The target was the mRNA interferase YafO from Pseudomonadaceae.

Target sequence: MEDFRRYQASMREDLPDYFGYDAEYGSPREIAGCLEHIHLCIPPRKFPKYKKQFDRKCRKGDPENDVALVYTRGLLEPNRFCILGILVPDAHKQSNNNQLMLYLGRLARQFKYDN

Starting nanobody, numbered sequentially along the chain: EVQLVESGGGLVQAGDSLRLSCTASGRSLSTAVVAWFRQAPGKEREFVSVIWWSSGNTDYADSVRGRFSISADSAKNTVYLQMNSLKPEDTAVYYCAVLLSTPVRGTPSGYYTPHWGQGTQVTVSS

The two are predicted to dock like this:
């Protein structure tokens, strides 16, 4: 939580070494623009410091180390954030579950419209 | 610099329709998120409707769902809010908020920064 707040408050310049690639989910179409996620190493594991954030990606086929922190931000106040959950294990597989992603998308929209 | 011009407000009677427009100049809206909010006197600003331009996704506040429709015209760089079956409780100043991507180093997503119009008054008499 504290590392996430510092990371976002610094405009992602303060990058914890267990935080990786940060991107939106695009599927299913109904949640496009609503859900963001950060690939995570499970501490004490860390991404190599020489890797740029874009290259810090969890791999399919290694479920124990396939982890994503799912979050959203306010529609009008983009500096307000809400962590919606952590997908572990096999985060890539879980993000292909449309029922789960639609549920997370509903939570995200509730937060966005109120913030 | 993006500049927004809202239009289409007015005084109507309950049951009437109005179409609001929000036209942008200075920037293309092709990757924008465009939302309508409204504020009645003495009340907090409330969400009305949104369109994600790139995906075409739309959403509505429960209070207007089924009566209002949001749409976009790329050729005119304009977003519309069609308001049907208007009620006195829809009386408010309506604001267009245009959310443009602000690039953030090292990420594809970026942050959105809202740009507001001046607002257009909608008054619905009983």
């Amino acid at each position: 939580m504290e590392d996430f707040r510092r990371y976002q408050a610094s405009m992602r310049e303060d990058l914890p070494d267990y935080f990786g690639y940060d991107a939106e989910y695009g599927s299913p179409r109904e949640i496009a623009g609503c859900l963001e996620h950060i690939h995570l190493c499970i501490p004490p594991r860390k991404f190599p410091k020489y890797k740029k954030q874009f290259d810090r990606k969890c791999r399919k086929g290694d479920p124990e180390n396939d982890v994503a922190l799912v979050y959203t931000r306010g529609l009008l106040e983009p500096n307000r954030f809400c962590i919606l959950g952590i997908l572990v294990p096999d985060a890539h597989k879980q993000s292909n579950n449309n029922q789960l992603m639609l549920y997370l998308g509903r939570l995200a929209r509730q937060f966005k419209y109120d913030n | 610099e993006v500049q927004l011009v809202e239009s289409g407000g007015g005084l109507v009677q309950a049951g009437d329709s109005l179409r609001l427009s929000c036209t942008a100049s200075g920037r293309s809206l092709s990757t924008a998120v465009v939302a309508w909010f409204r504020q009645a006197p003495g009340k907090e600003r409330e969400f009305v409707s949104v369109i994600w331009w790139s995906s075409g996704n739309t959403d509505y506040a429960d209070s207007v769902r089924g009566r209002f429709s949001i749409s976009a015209d790329s050729a005119k760089n304009t977003v519309y809010l069609q308001m049907n079956s208007l009620k006195p409780e829809d009386t408010a100043v309506y604001y267009c908020a245009v959310l443009l991507s602000t690039p953030v180093r090292g990420t594809p997503s970026g942050y959105y920064t809202p740009h507001w119009g001046q607002g257009t008054q909608v008054t619905v008499s009983s």

All structures and binding outcomes described here are computational predictions, and none came from an assay.

## Mutant 1: D59G and G106Q

Together, D59G in CDR2 and G106Q in CDR3 improved predicted binding over the starting nanobody. G106 had only brushed the target, whereas Q106 packed against target K52 and hydrogen-bonded to the backbone of Q53 and F54. G59 gave up a salt bridge to target R109 and a hydrogen bond to Y113, while binder W52 gained contact with target K112.

The gains presumably outweighed the losses, though neither mutation was tested alone. This became the working design.

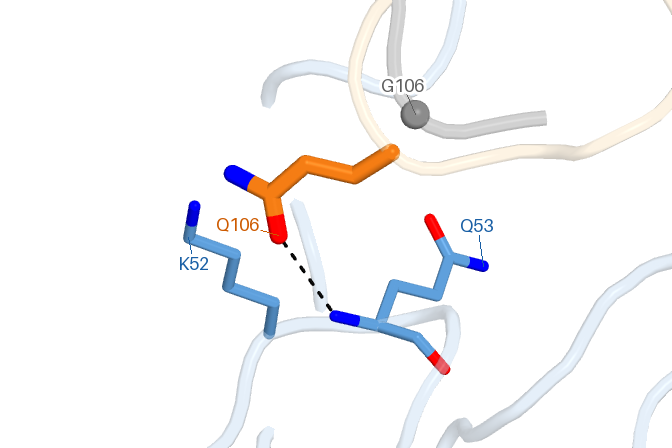
G106Q beside target K52 and Q53, with the old side chain in gray, the new one in orange and target residues in blue. The close-ups each come from a single predicted structure, whose polar contacts are dashed; the text goes by what most predictions agree on, which may be fewer bonds.

## Mutant 2: W52Q, V104Y and Y111W

With W52Q, V104Y and Y111W, the nanobody was expected to bind far less avidly than the working design. W52 in CDR2 had lain against target G33, C34, R109 and K112, a patch glutamine would struggle to cover. The CDR3 mutations added bulk near target R12 and M11. No reliable complex emerged to separate these effects.

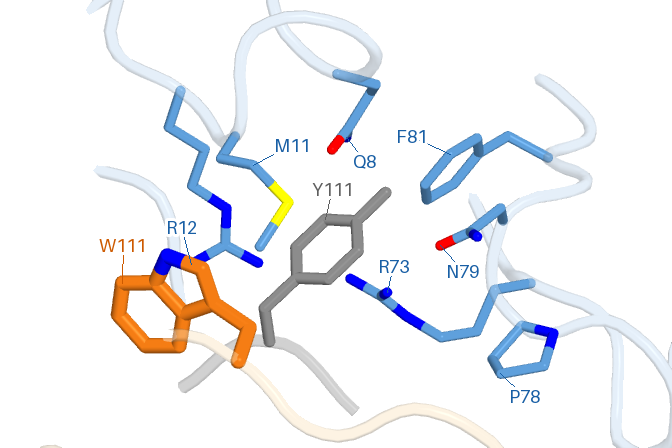
Y111W laid onto the earlier pose, near target M11, R73 and N79.

## Mutant 3: Y111F

Y111F alone sharply decreased predicted affinity. The tyrosine had rested on target M11 and hydrogen-bonded to N79. Phenylalanine keeps the ring without its hydroxyl, so a wholly nonpolar side chain may suit this partly polar spot poorly. There was no trustworthy pose to check that against.

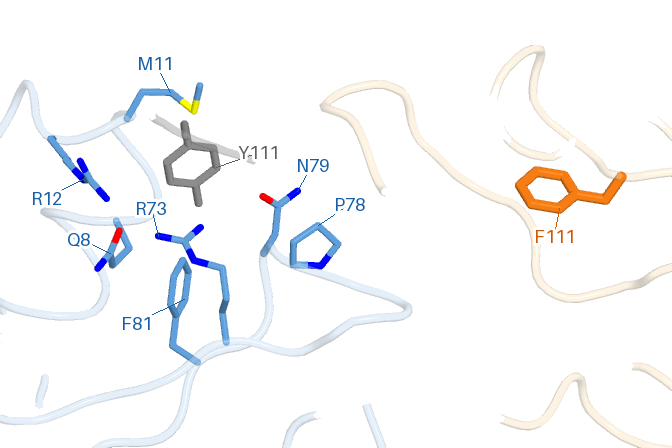
Y111F superimposed on the earlier pose, beside target M11 and N79.

## Mutant 4: Q106F

For modelled binding, Q106F was very harmful. Glutamine had lain along target K52 and hydrogen-bonded to the backbone of Q53. A rigid phenyl ring lacks that polar tip and may also have fitted badly, although the mutant's placement was uncertain.

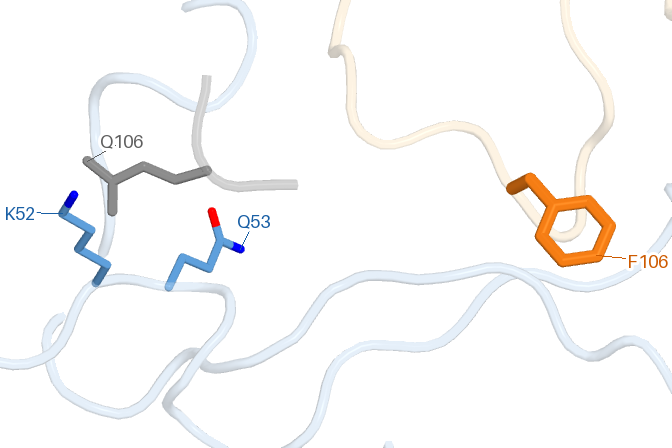
Q106F laid onto the earlier pose, next to target K52 and Q53.

## Mutant 5: A35L and S54T

The pairing of A35L and S54T was predicted to be strongly unfavorable, and it yielded no dependable pose. A35 in CDR1 had just grazed target L75, and S54 in CDR2 had no consistent partner. Leucine may have crowded its neighbours, but these sparse contacts explain little.

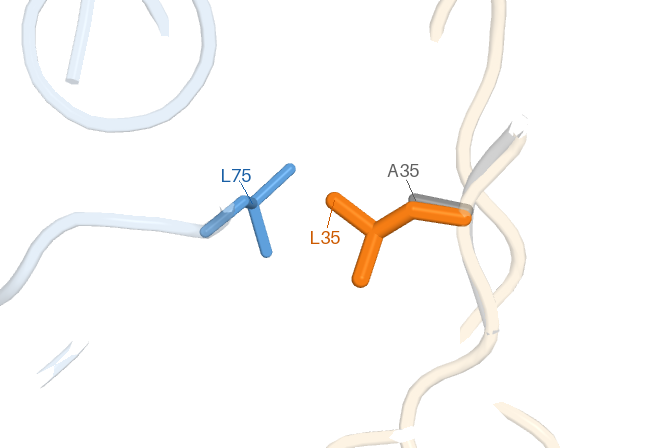
A35L overlaid on the earlier pose, near target L75.

## Mutant 6: P114R

Upon P114R, the complex was predicted to form more readily. This CDR3 proline had leaned on target P78. Arginine kept that contact, added packing and a hydrogen bond to the backbone at target L76, and formed a salt bridge with E77. A long, positive side chain seems well matched to a loop offering both greasy surface and an acid.

Nearby, binder Y112 picked up target P78 and N79. P114R joined the working design.

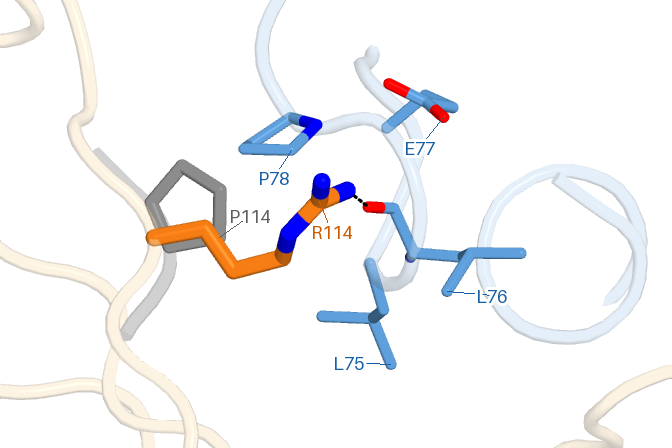
P114R against target L75, L76, E77 and P78.

## Mutant 7: S55D

S55D greatly weakened predicted binding relative to the new working design. S55 in CDR2 had hydrogen-bonded through its backbone to target R29. An aspartate near an arginine looks attractive, yet no credible complex resulted, and the contacts do not say why.

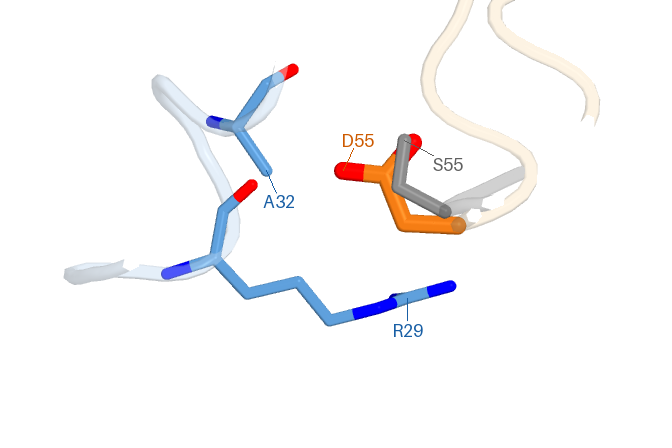
S55D placed on the earlier pose, beside target R29 and A32.

## Mutant 8: R105K, Y111L and R114P

With R105K, Y111L and R114P, all in CDR3, the binder was expected to hold the target far less tightly. R105 had formed a salt bridge with target E13, Y111 a hydrogen bond with target N79, and R114 a salt bridge with target E77. Lysine keeps the charge, but leucine and proline lack polar side chains. The pose was unresolved, and the blame cannot be divided.

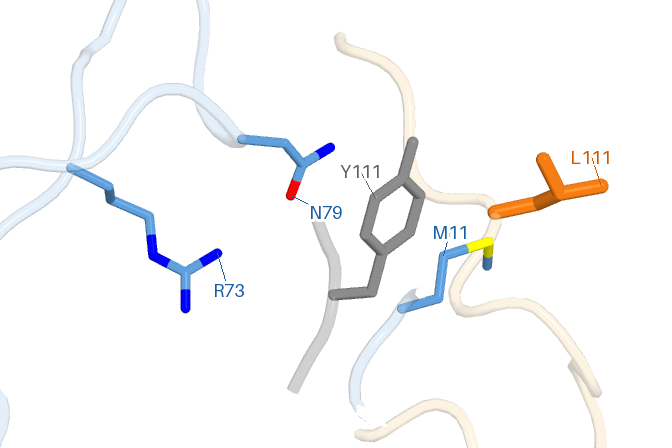
Y111L laid onto the earlier pose, among target M11, R73 and N79.

## Mutant 9: T31R, P108G and Y111N

The combination of T31R, P108G and Y111N increased predicted affinity. In CDR3, P108 had rested on target A23, whereas G108 used its backbone to hydrogen-bond with Y21 and D22 in the same target strand. Glycine offers flexibility and a backbone NH that proline lacks, which plausibly allowed this pairing.

N111 stayed against target M11 but lost the bond to N79, and position 31 in CDR1 had no steady contact before or after. Binder R105 also lost its salt bridge to target E13. All three mutations entered the working design, their separate contributions unknown.

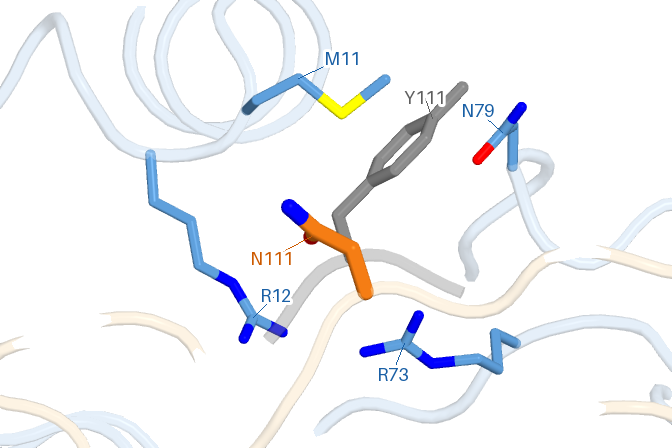
Y111N with target M11, R12, R73 and N79.

## Mutant 10: G56D, G59V and L99W

G56D, G59V and L99W together were highly damaging to computed binding. L99 in CDR3 had nestled against target L75 and P78, while the CDR2 glycines skimmed target R29, R109 and Y113. Every mutation added bulk, so crowding is plausible, though no reliable structure showed it.

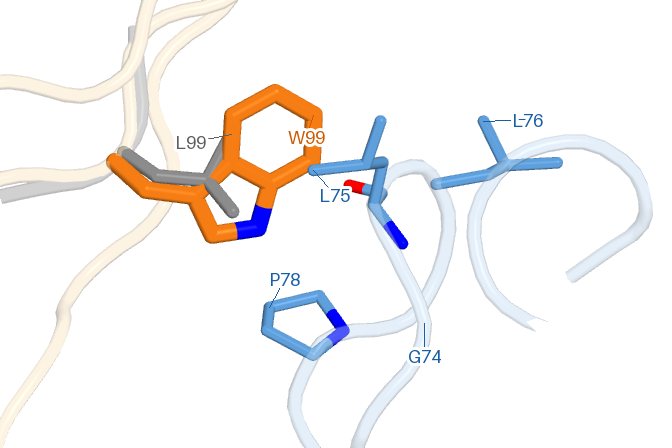
L99W superimposed on the earlier pose, near target L75, L76 and P78.

## Mutant 11: N111T

N111T came out unfavorable in the prediction. Threonine touched target M11 just as asparagine had, and binder T107 and S109 even gained contacts with target R12 and A23. The contacts do not account for the decline.

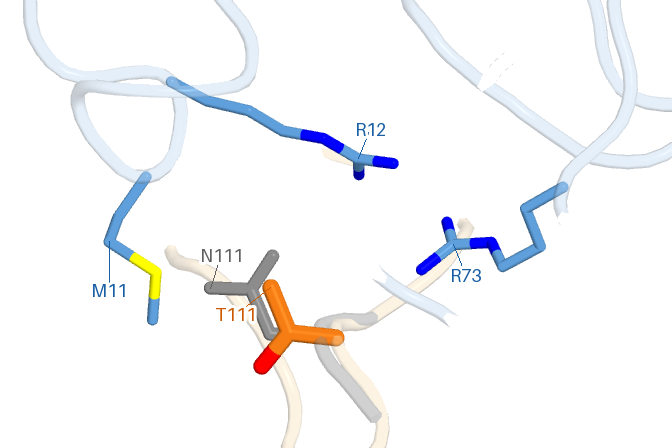
N111T beside target M11, R12 and R73.

## Mutant 12: R114P

After the reversion R114P, the complex was expected to form far less readily. Proline returned to target P78, giving up the salt bridge with E77 and the hold on L76. Binder Q106 and G110 also lost hydrogen bonding to target F54 and R12, suggesting that the arginine helped seat more of CDR3.

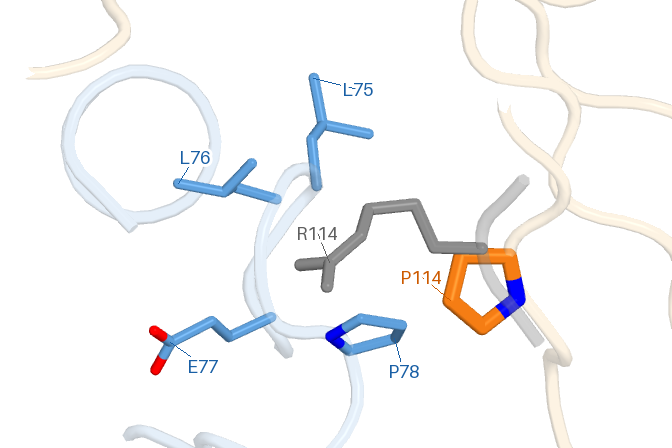
R114P alongside target L76, E77 and P78.

## Mutant 13: T107R

T107R weakened predicted binding relative to the working design. This CDR3 threonine had sat against target D22, while arginine packed and hydrogen-bonded with target R12 and Q53. Meanwhile, binder V104 lost target R12, and Q106 lost part of its hold on target Q53 and F54. The long side chain appears to have made contacts at its neighbours' expense.

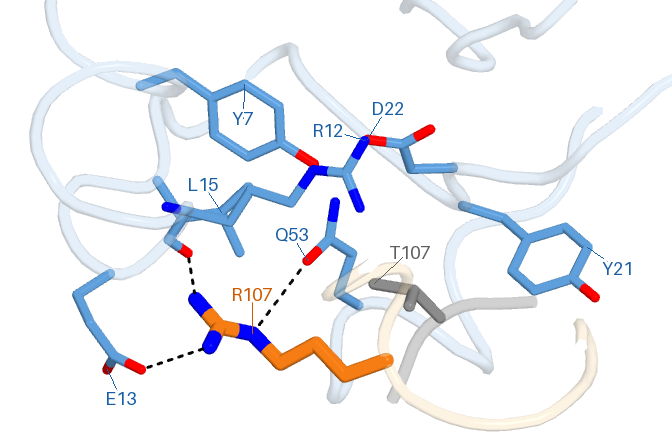
T107R among target R12, D22 and Q53.

## Mutant 14: Q106Y and R114S

With Q106Y and R114S, the nanobody was predicted to bind much less avidly and could not be placed with confidence. Tyrosine put a ring where glutamine had fitted against target K52, Q53 and F54. Serine lacked the reach and charge for a salt bridge with target E77. Either could have hurt, judging from the earlier single mutations at these positions.

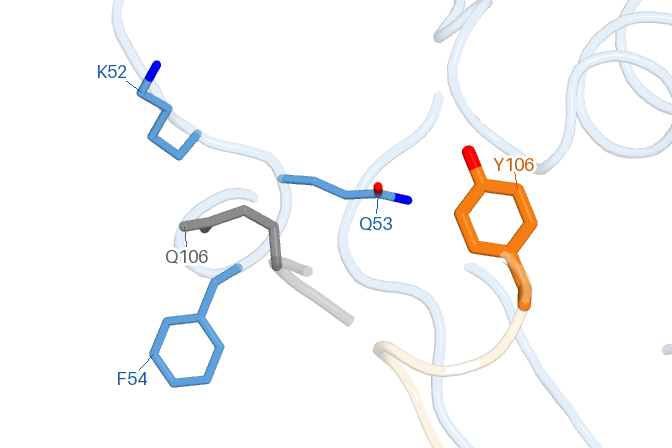
Q106Y overlaid on the earlier pose, by target K52, Q53 and F54.

## Mutant 15: W52M, G56S and N57L

The CDR2 mutations W52M, G56S and N57L steeply reduced modelled affinity. Methionine removed the broad ring that had covered target G33, C34, R109 and K112. Leucine removed the amide of N57, a residue that had hydrogen-bonded to target R29 and A32, while G56 had hardly contacted anything. Without a convincing pose, these losses remain only likely causes.

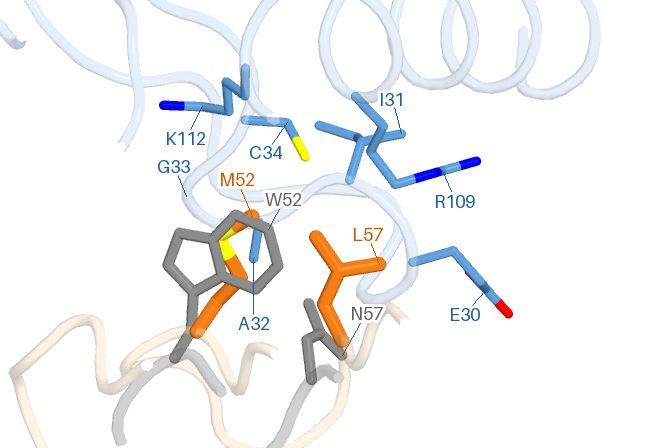
W52M and N57L near target A32, G33, C34, R109 and K112.

## Mutant 16: S109D and R114I

For predicted binding, S109D with R114I was severely harmful, leaving no settled pose. S109 in CDR3 had hydrogen-bonded to target R12 and E36, and that glutamate might repel an aspartate. Isoleucine also could not form the salt bridge with target E77, which may have been damaging enough by itself.

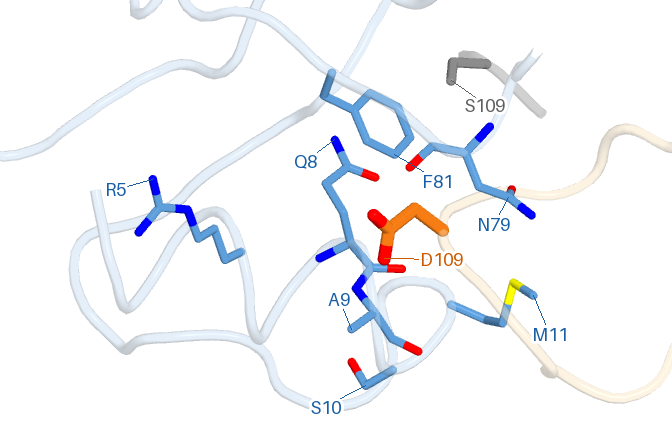
S109D laid onto the earlier pose, near target Q8, M11 and N79.

## Mutant 17: N57I

N57I was computed to be unfavorable. Asparagine had hydrogen-bonded to the side chain of target R29 and the backbone of R29 and A32. Isoleucine merely packed against target R29 and E30, apparently a poor trade on this polar surface.

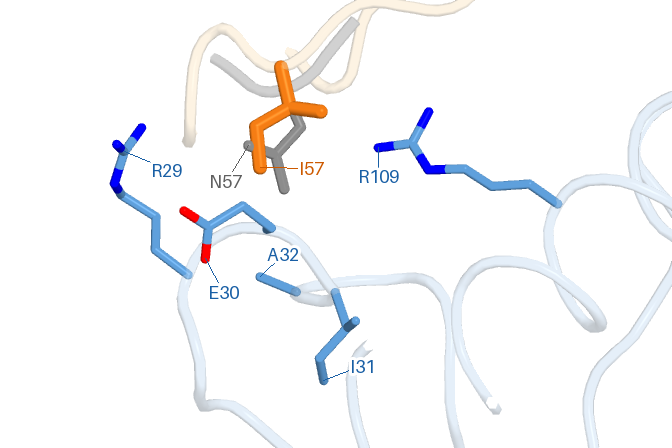
N57I beside target R29, E30 and A32.

## The final design and what YafO wants

Mutant 9 was the best overall, with predicted binding far better than the start and a confidently modelled interface. It carried T31R, D59G, G106Q, P108G, Y111N and P114R.

Final sequence: EVQLVESGGGLVQAGDSLRLSCTASGRSLSRAVVAWFRQAPGKEREFVSVIWWSSGNTGYADSVRGRFSISADSAKNTVYLQMNSLKPEDTAVYYCAVLLSTPVRQTGSGNYTRHWGQGTQVTVSS

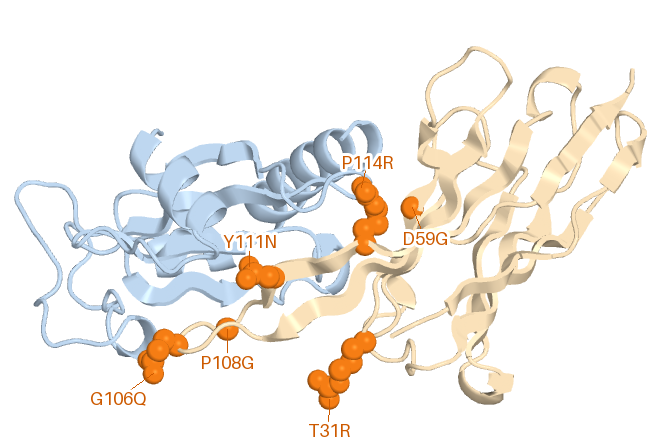
The final complex, with the target in pale blue, the binder in pale orange and side chains that differ from the start as orange spheres.

The predictions favor hydrophobic cover for target L75, L76 and P78, supplied by binder F37, F47, V50, L99, Y112 and W116. Beside that patch they favor arginine at binder position 114 to pair with target E77, the best-isolated preference because it was tested alone in both directions.

Elsewhere in CDR3, they favor glutamine at 106 against target K52 to F54, followed by small or polar residues. These include threonine at 107, glycine at 108 to meet the target strand, serine at 109 and asparagine at 111, although 108 and 109 were only changed in combination. In CDR2, they favor a hydrogen-bonding asparagine at 57 and, on evidence from combined mutations, a broad tryptophan at 52.

The predictions argue against aromatic rings at binder position 106, phenylalanine or threonine at 111, aspartate at 55 and greasy replacements at 57. They also disfavor extra reach, as with arginine at 107, that costs neighbouring residues their contacts.